Designing a small helical binder for a Catellatospora HEAT repeat protein

The binder covers a mostly helical surface on a HEAT repeat protein from Catellatospora. An isoleucine, a phenylalanine and a cysteine form a nonpolar patch there, bordered by arginines, glutamates, a glutamine and a histidine.

The target sequence is: MLYGPARSPLPQERRIAIFCTLHLLRQGQVEDTFALAEILAGDDHLMLASTTGGMLREAGKTDRARLLDYLDRNAATAPRVLLRAAIEHLEPEQRRHYLAFGR

The starting binder, 86 residues long, is: MRRSRRRQERLLRLADRFVDLLLEGVRNGDPSRRFIRKLERQLRKFERLLHEFNEDDDEDLFEALIRILEAAREILRELRRRRSRR

A model of the two together, with the target as the first chain:
Amino acid sequence: MLYGPARSPLPQERRIAIFCTLHLLRQGQVEDTFALAEILAGDDHLMLASTTGGMLREAGKTDRARLLDYLDRNAATAPRVLLRAAIEHLEPEQRRHYLAFGR
Amino acid sequence: MRRSRRRQERLLRLADRFVDLLLEGVRNGDPSRRFIRKLERQLRKFERLLHEFNEDDDEDLFEALIRILEAAREILRELRRRRSRR
């Protein structure tokens, strides 16, 4: 359902796709957020990357282990703005760990 | 003619700006009254354009936009509640 808009050539549709999972995140349902973030992981459109990172940060409040797994797979290649937003609430050592990926 | 591409593009641009405001509202624990009124105005504008959207033209997009509307209403309610407590 949301995965079609996440692959749209229009960055506004891609942002809408992942943002609309916020409603589910507020109910404790993280699966669609992480699935969409995986689809969007390499997308370097600035506002989209920032949104994806923010959604990952919020999803990580419910499921930290899944956030860390996502970062393990994606931090080396993800846009830096995505990474910085996604790790905002991690402990300083964990933030330094992931910021060092891909350098 | 039916659901013109131009109208859909306008709705997408409005939704994009609205997402920016909603994200700011989520990050800001004590937003100004001016910010809340701006969010209210944009919500009303979004609702009007969405009522004109023919969901038969793009059911997946329509559903995504409805979920944004639901999230926006929840966020606005939360921000108003915080403000009235202090």
């Amino acid at each position: 359902m949301l995965y079609g808009p996440a692959r749209s050539p229009l960055p506004q549709e891609r942002r809408i796709a992942i943002f609309c999972t916020l409603h589910l995140l507020r109910q404790g349902q993280v699966e669609d957020t992480f699935a969409l973030a995986e689809i969007l992981a390499g997308d370097d459109h600035l506002m989209l990357a920032s949104t994806t990172g923010g959604m990952l940060r919020e999803a990580g409040k419910t499921d930290r282990a899944r956030l860390l797994d996502y970062l393990d797979r994606n931090a080396a290649t993800a846009p830096r703005v995505l990474l910085r937003a996604a790790i905002e609430h991690l402990e300083p050592e964990q933030r330094r760990h992931y910021l060092a990926f891909g350098r | 003619m039916r659901r013109s591409r131009r109208r859909q593009e306008r709705l997408l641009r409005l939704a994009d700006r609205f997402v920016d405001l909603l994200l700011e509202g989520v990050r800001n624990g004590d937003p100004s009254r001016r910010f809340i009124r701006k969010l209210e105005r944009q919500l009303r504008k979004f609702e009007r354009l969405l009522h004109e959207f023919n969901e038969d033209d793009d059911e997946d997009l329509f559903e995504a936009l409805i979920r944004i509307l639901e999230a926006a209403r929840e966020i606005l309610r939360e921000l108003r509640r915080r403000r009235s407590r202090r």

The binder meets this surface mainly with its first and third helices. Each mutant is made from the running best, initially the starting design, and is compared with it. All structures and outcomes here are computed, and none has been confirmed by experiment.

What happens with glutamate in place of Arg67, which sits on the binder's third helix and rests against target Cys20?

Prediction: The mutant comes out behind, and Arg67 stays. The binder no longer has a reliable modelled placement, so there are no new contacts to interpret. The shorter side chain or the reversed charge could be responsible.

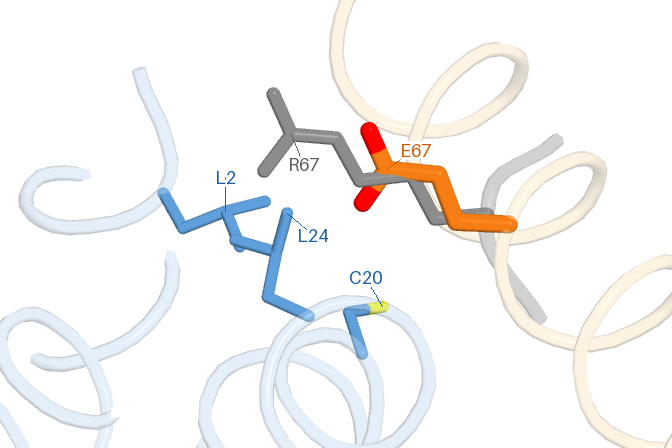
Glutamate in place of Arg67 near target Leu2, Cys20 and Leu24, with the old side chain gray, the new one orange and target residues blue. Throughout, dashed lines are the polar contacts of just the one model drawn; only those that persist from model to model count as bonds in the text.

How about valine in place of Arg67, offering target Cys20 a small nonpolar neighbor?

Prediction: Valine also comes out behind and is set aside, with the complex again uncertain. Since an uncharged residue loses too, charge reversal is unlikely to be the whole explanation. Arginine's reach or its positive charge may matter.

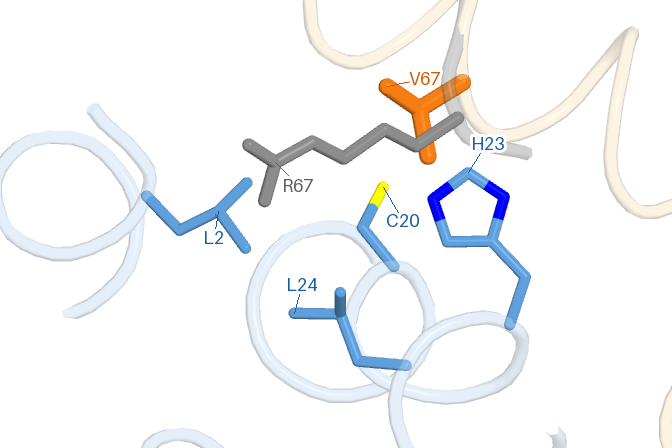
Valine in place of Arg67, with target Leu2, Cys20, His23 and Leu24.

On the binder's first helix, Asp16 touches target Gln12 and Arg15, making a salt bridge and a backbone hydrogen bond with the arginine. What does threonine in place of Asp16 do?

Prediction: It puts the design behind, so the aspartate remains. No dependable arrangement of the two proteins emerges. Neutral threonine cannot form a salt bridge, which suggests that the pairing with target Arg15 helps position the binder.

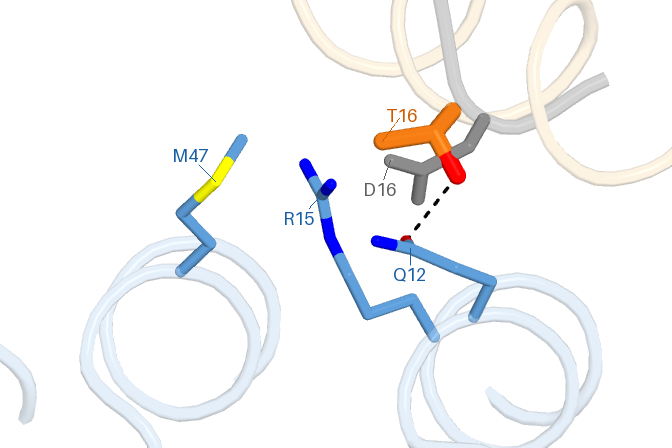
Threonine in place of Asp16, with target Gln12, Arg15 and Met47.

Glu63, on the binder's third helix, only grazes target Met1. What comes of tryptophan in place of Glu63?

Prediction: The two designs come out about level, and the running best is unchanged. For all its size, the tryptophan finds no lasting partner on the target.

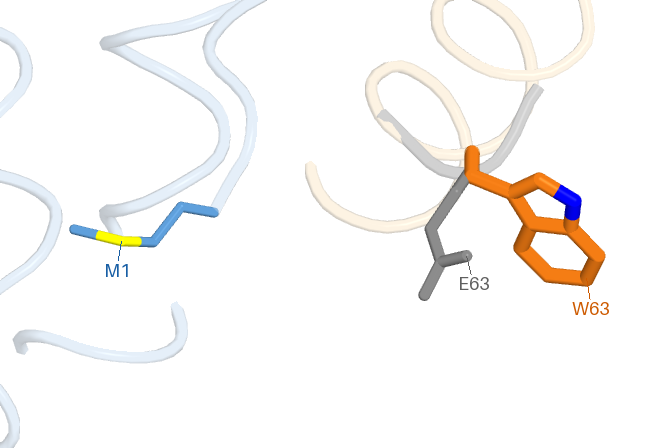
Tryptophan in place of Glu63, with target Met1.

And phenylalanine in place of Glu63, at the same glancing contact with target Met1?

Prediction: This mutant is roughly even with the running best and is not kept. Its ring also makes no consistent contact, so the position probably lies too far toward the edge for added bulk to count.

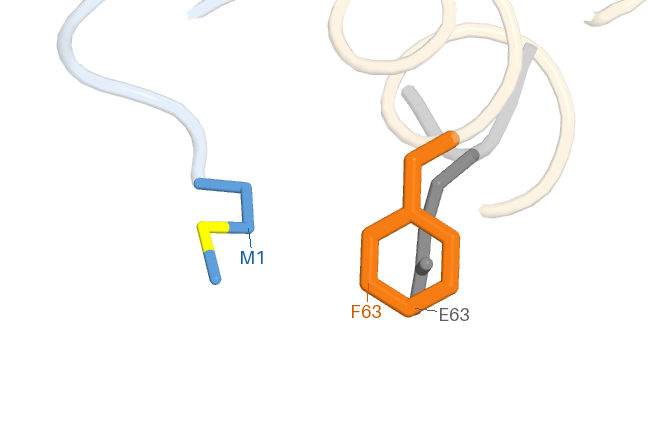
Phenylalanine in place of Glu63, with target Met1.

Near the start of the binder's third helix, Asp60 lies against target Pro5. How does tryptophan in place of Asp60 fare?

Prediction: It comes out ahead and gives a new running best. Trp60 still meets target Pro5 and extends to Glu13 and Ile16, while elsewhere binder Arg27 comes against target Arg57. The broad ring probably helps by covering nonpolar surface, and removing a negative charge near target Glu13 may contribute. Unlike the tryptophan at binder position 63, this one has a surface to lie on.

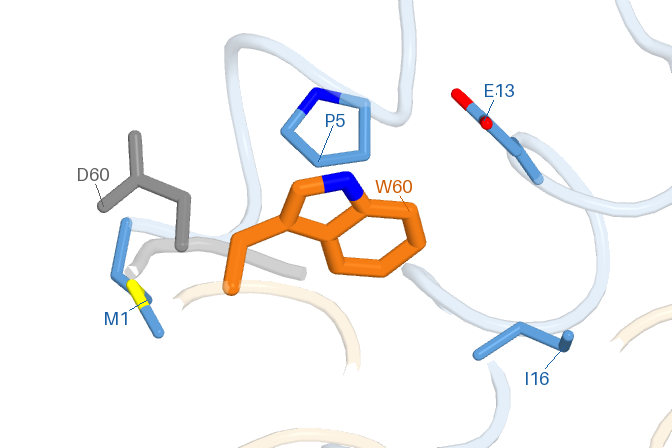
Tryptophan in place of Asp60, with target Met1, Pro5, Glu13 and Ile16.

In the running best, Val19 on the binder's first helix contacts target Phe19. What follows from isoleucine in place of Val19?

Prediction: The mutant comes out ahead, and the substitution is carried forward with Trp60. Binder Ile19 touches target Arg15, Ile16 and Phe19, so its extra carbon plausibly fills spare room. Other contacts shift as well. Binder Leu12, Leu61 and Ala64 gain target Gln12, Ile16 and Cys20, respectively, while binder Arg67 leaves target Cys20 and binder Ile68 leaves target Ile16.

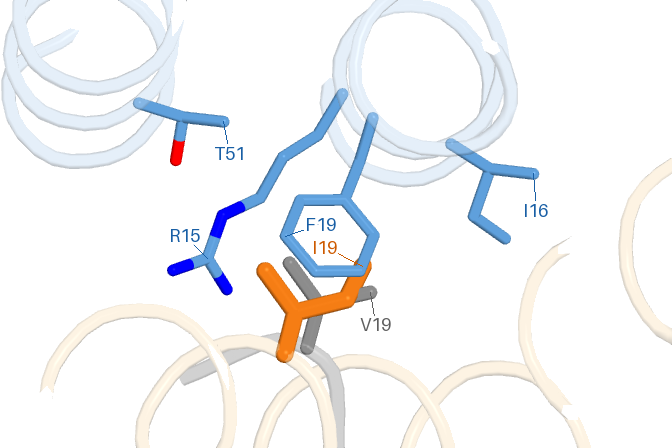
Isoleucine in place of Val19, with target Arg15, Ile16, Phe19 and Thr51.

Ala64, on the binder's third helix, sits against target Cys20. What is the effect of asparagine in place of Ala64?

Prediction: This design comes out far behind, and alanine is retained. Asn64 touches target Ile16 as well as Cys20, and binder Ile68 regains target Ile16. However, binder Leu61 loses that same isoleucine, and binder Ala71 parts from target Leu22 and His23. A larger, polar side chain in a tight nonpolar spot seems to disturb how the whole helix sits.

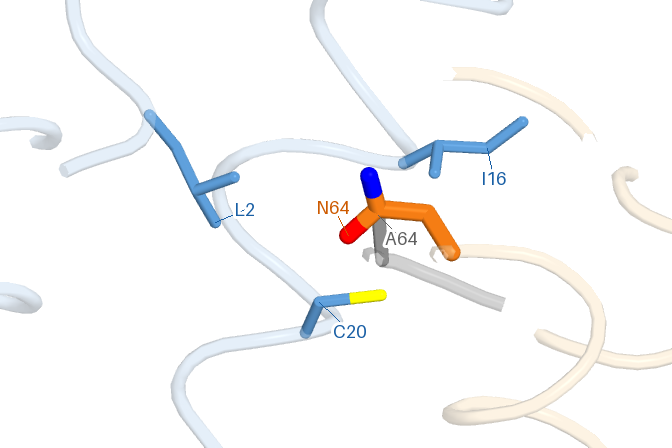
Asparagine in place of Ala64, with target Leu2, Ile16 and Cys20.

Leu23, on the binder's first helix, leans on target Phe19 and Thr51. Where does threonine in place of Leu23 leave the design?

Prediction: It comes out ahead, and Thr23 joins the running best. The threonine only brushes target Phe19, and binder Ile75 loses its packing against target Arg26. The contacts do not explain this gain.

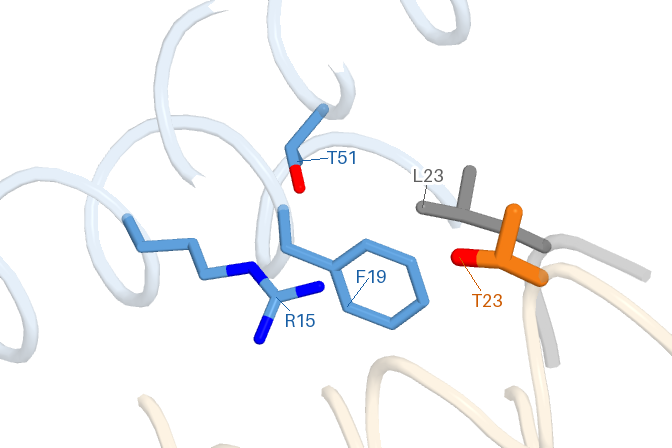
Threonine in place of Leu23, with target Arg15, Phe19 and Thr51.

His51 is on the binder's second helix and has no regular contact with the target. What about serine in place of His51?

Prediction: The result is close to a tie, and the histidine stays. Serine does not engage the target either, which probably accounts for the indifference.

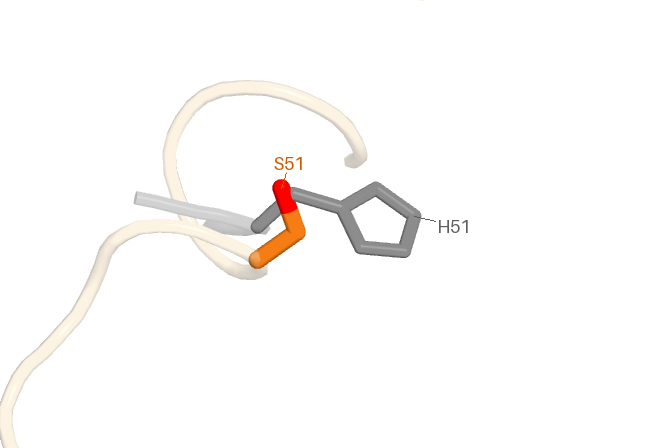
Serine in place of His51, with no target residue near enough to draw.

Ile68, on the binder's third helix, fits against target Phe19 and Cys20. How does the design respond to tyrosine in place of Ile68?

Prediction: The mutant falls far behind and is dropped. It has no convincing placement on the target. A likely reason is that the long ring and its hydroxyl cannot fit a space suited to a compact nonpolar side chain.

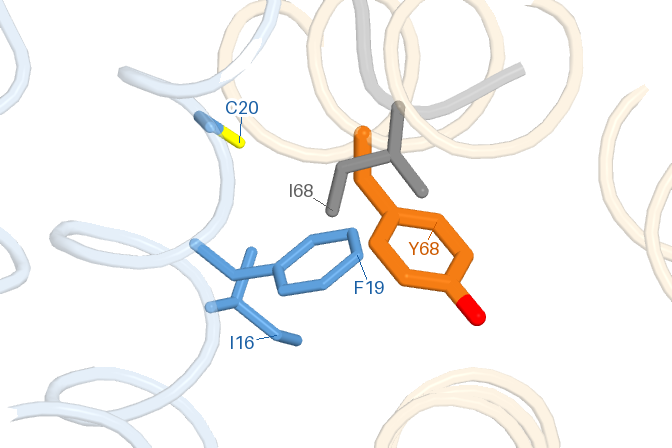
Tyrosine in place of Ile68, with target Ile16, Phe19 and Cys20.

Back on the first helix, binder Ile19 contacts target Arg15, Ile16 and Phe19. What happens with arginine in place of Ile19?

Prediction: Arginine comes out far behind, so isoleucine keeps the position. The modelled complex is too uncertain to read. Presumably it is costly to push a long, charged side chain onto nonpolar surface, especially beside the positive charge of target Arg15.

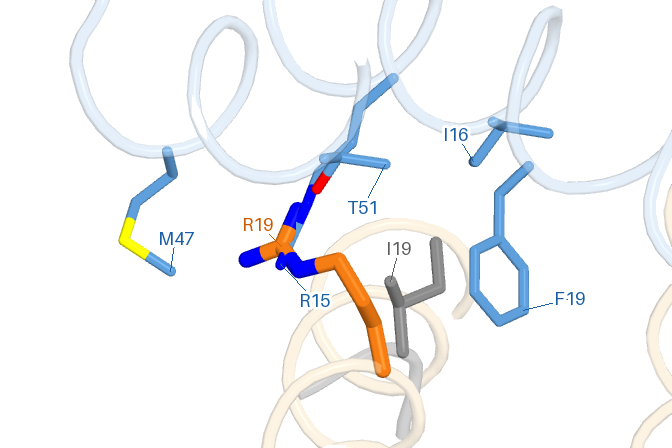
Arginine in place of Ile19, laid onto the earlier design's pose, with target Arg15, Ile16, Phe19, Met47 and Thr51.

Farther along that helix, binder Val26 lightly touches target Leu22 and Glu58. What does isoleucine in place of Val26 bring?

Prediction: The mutant comes out about level and is not carried forward. Ile26 settles against target Leu22, while binder Leu65 loses target Ile16. The gain and the loss may offset each other.

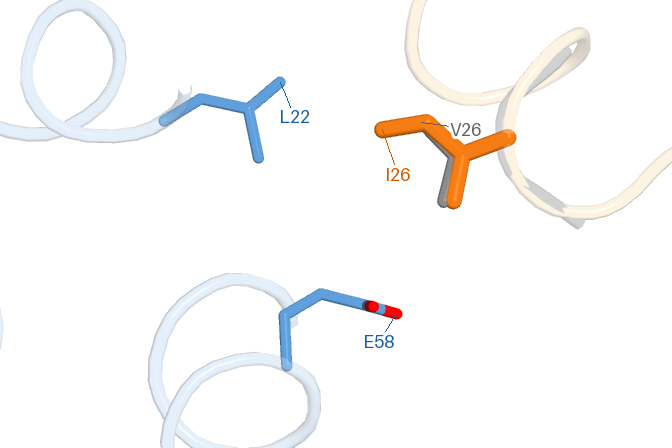
Isoleucine in place of Val26, with target Leu22 and Glu58.

Ile75, on the binder's third helix, just reaches target Leu22 and Arg26. How does valine in place of Ile75 compare?

Prediction: It comes out behind, and Ile75 remains. Valine keeps no stable contact with the target, and the salt bridge from binder Glu74 to target Arg26 disappears. The isoleucine may help support that neighboring pair despite its own faint contact.

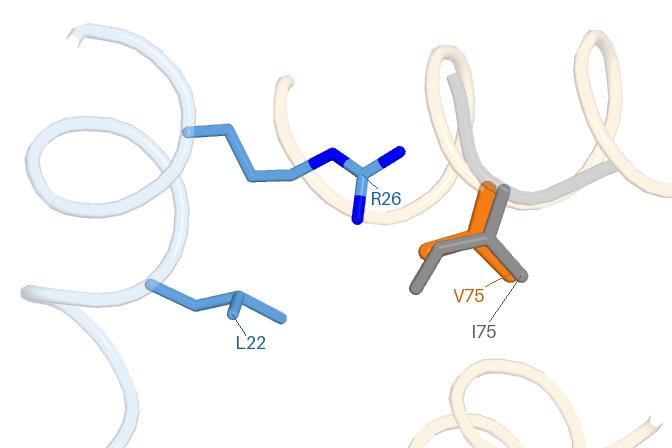
Valine in place of Ile75, with target Leu22 and Arg26.

The binder's own Leu22, on its first helix, rests on target Phe19. What results from valine in place of Leu22?

Prediction: Valine comes out ahead, and this mutant becomes the running best. Val22 keeps the contact with target Phe19, and binder Ile75 again lies against target Arg26. A shorter side chain may let the helices settle more comfortably around the phenylalanine.

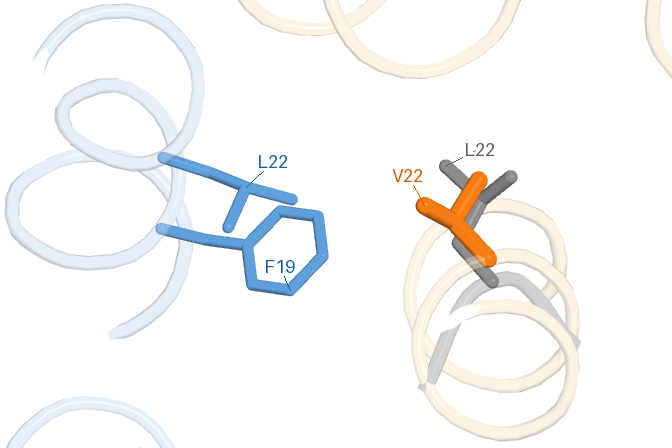
Valine in place of binder Leu22, with target Phe19 and Leu22.

Binder Arg67, on the third helix, now lies against target His23. What does valine in place of Arg67 do in this setting?

Prediction: The design comes out far behind, and the arginine is kept. Val67 contacts target Cys20 instead of His23. Binder Leu61 and Leu65 both lose target Ile16, and binder Ala64 loses target Cys20. Together with the earlier substitutions here, this suggests that arginine helps keep the third helix seated.

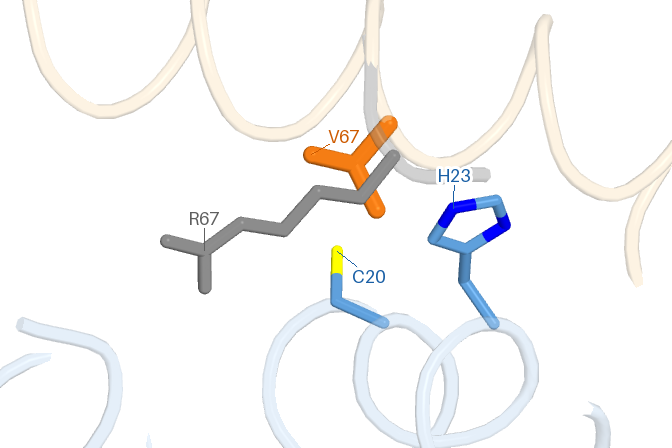
Valine in place of Arg67, with target Cys20 and His23.

The overall best design carries tryptophan in place of Asp60, isoleucine in place of Val19, threonine in place of Leu23 and valine in place of Leu22. It comes out far ahead of the starting design in the prediction, and its interface is modelled with confidence.

Its sequence is: MRRSRRRQERLLRLADRFIDLVTEGVRNGDPSRRFIRKLERQLRKFERLLHEFNEDDDEWLFEALIRILEAAREILRELRRRRSRR

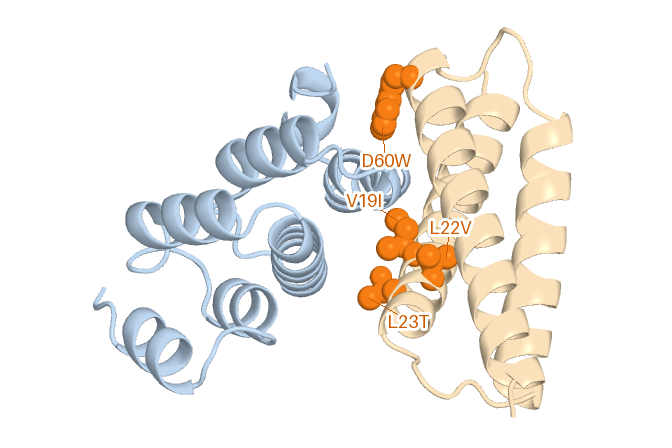
The whole final complex, with the target pale blue, the binder pale orange and the side chains that differ from the start as orange spheres.

What does this target want from a binder? The predictions favor closely fitted nonpolar side chains over target Ile16, Phe19 and Cys20. On the binder, that means isoleucine at positions 19 and 68, a small alanine at 64, and a broad tryptophan at 60 that reaches from target Pro5 to Ile16. Beside target Phe19, smaller residues do better, with valine at binder position 22 and threonine at 23 each preferred to leucine.

Around that patch, the predictions favor keeping binder Asp16 paired with target Arg15, the long binder Arg67 against target His23, and binder Ile75 beside the salt bridge from binder Glu74 to target Arg26. They advise against arginine at binder position 19, asparagine at 64 and tyrosine at 68, as well as threonine at 16 and the shorter side chains tried at 67 and 75. The substitutions tried at binder positions 26, 51 and 63, on the fringe of the interface or away from it, make little difference to predicted binding.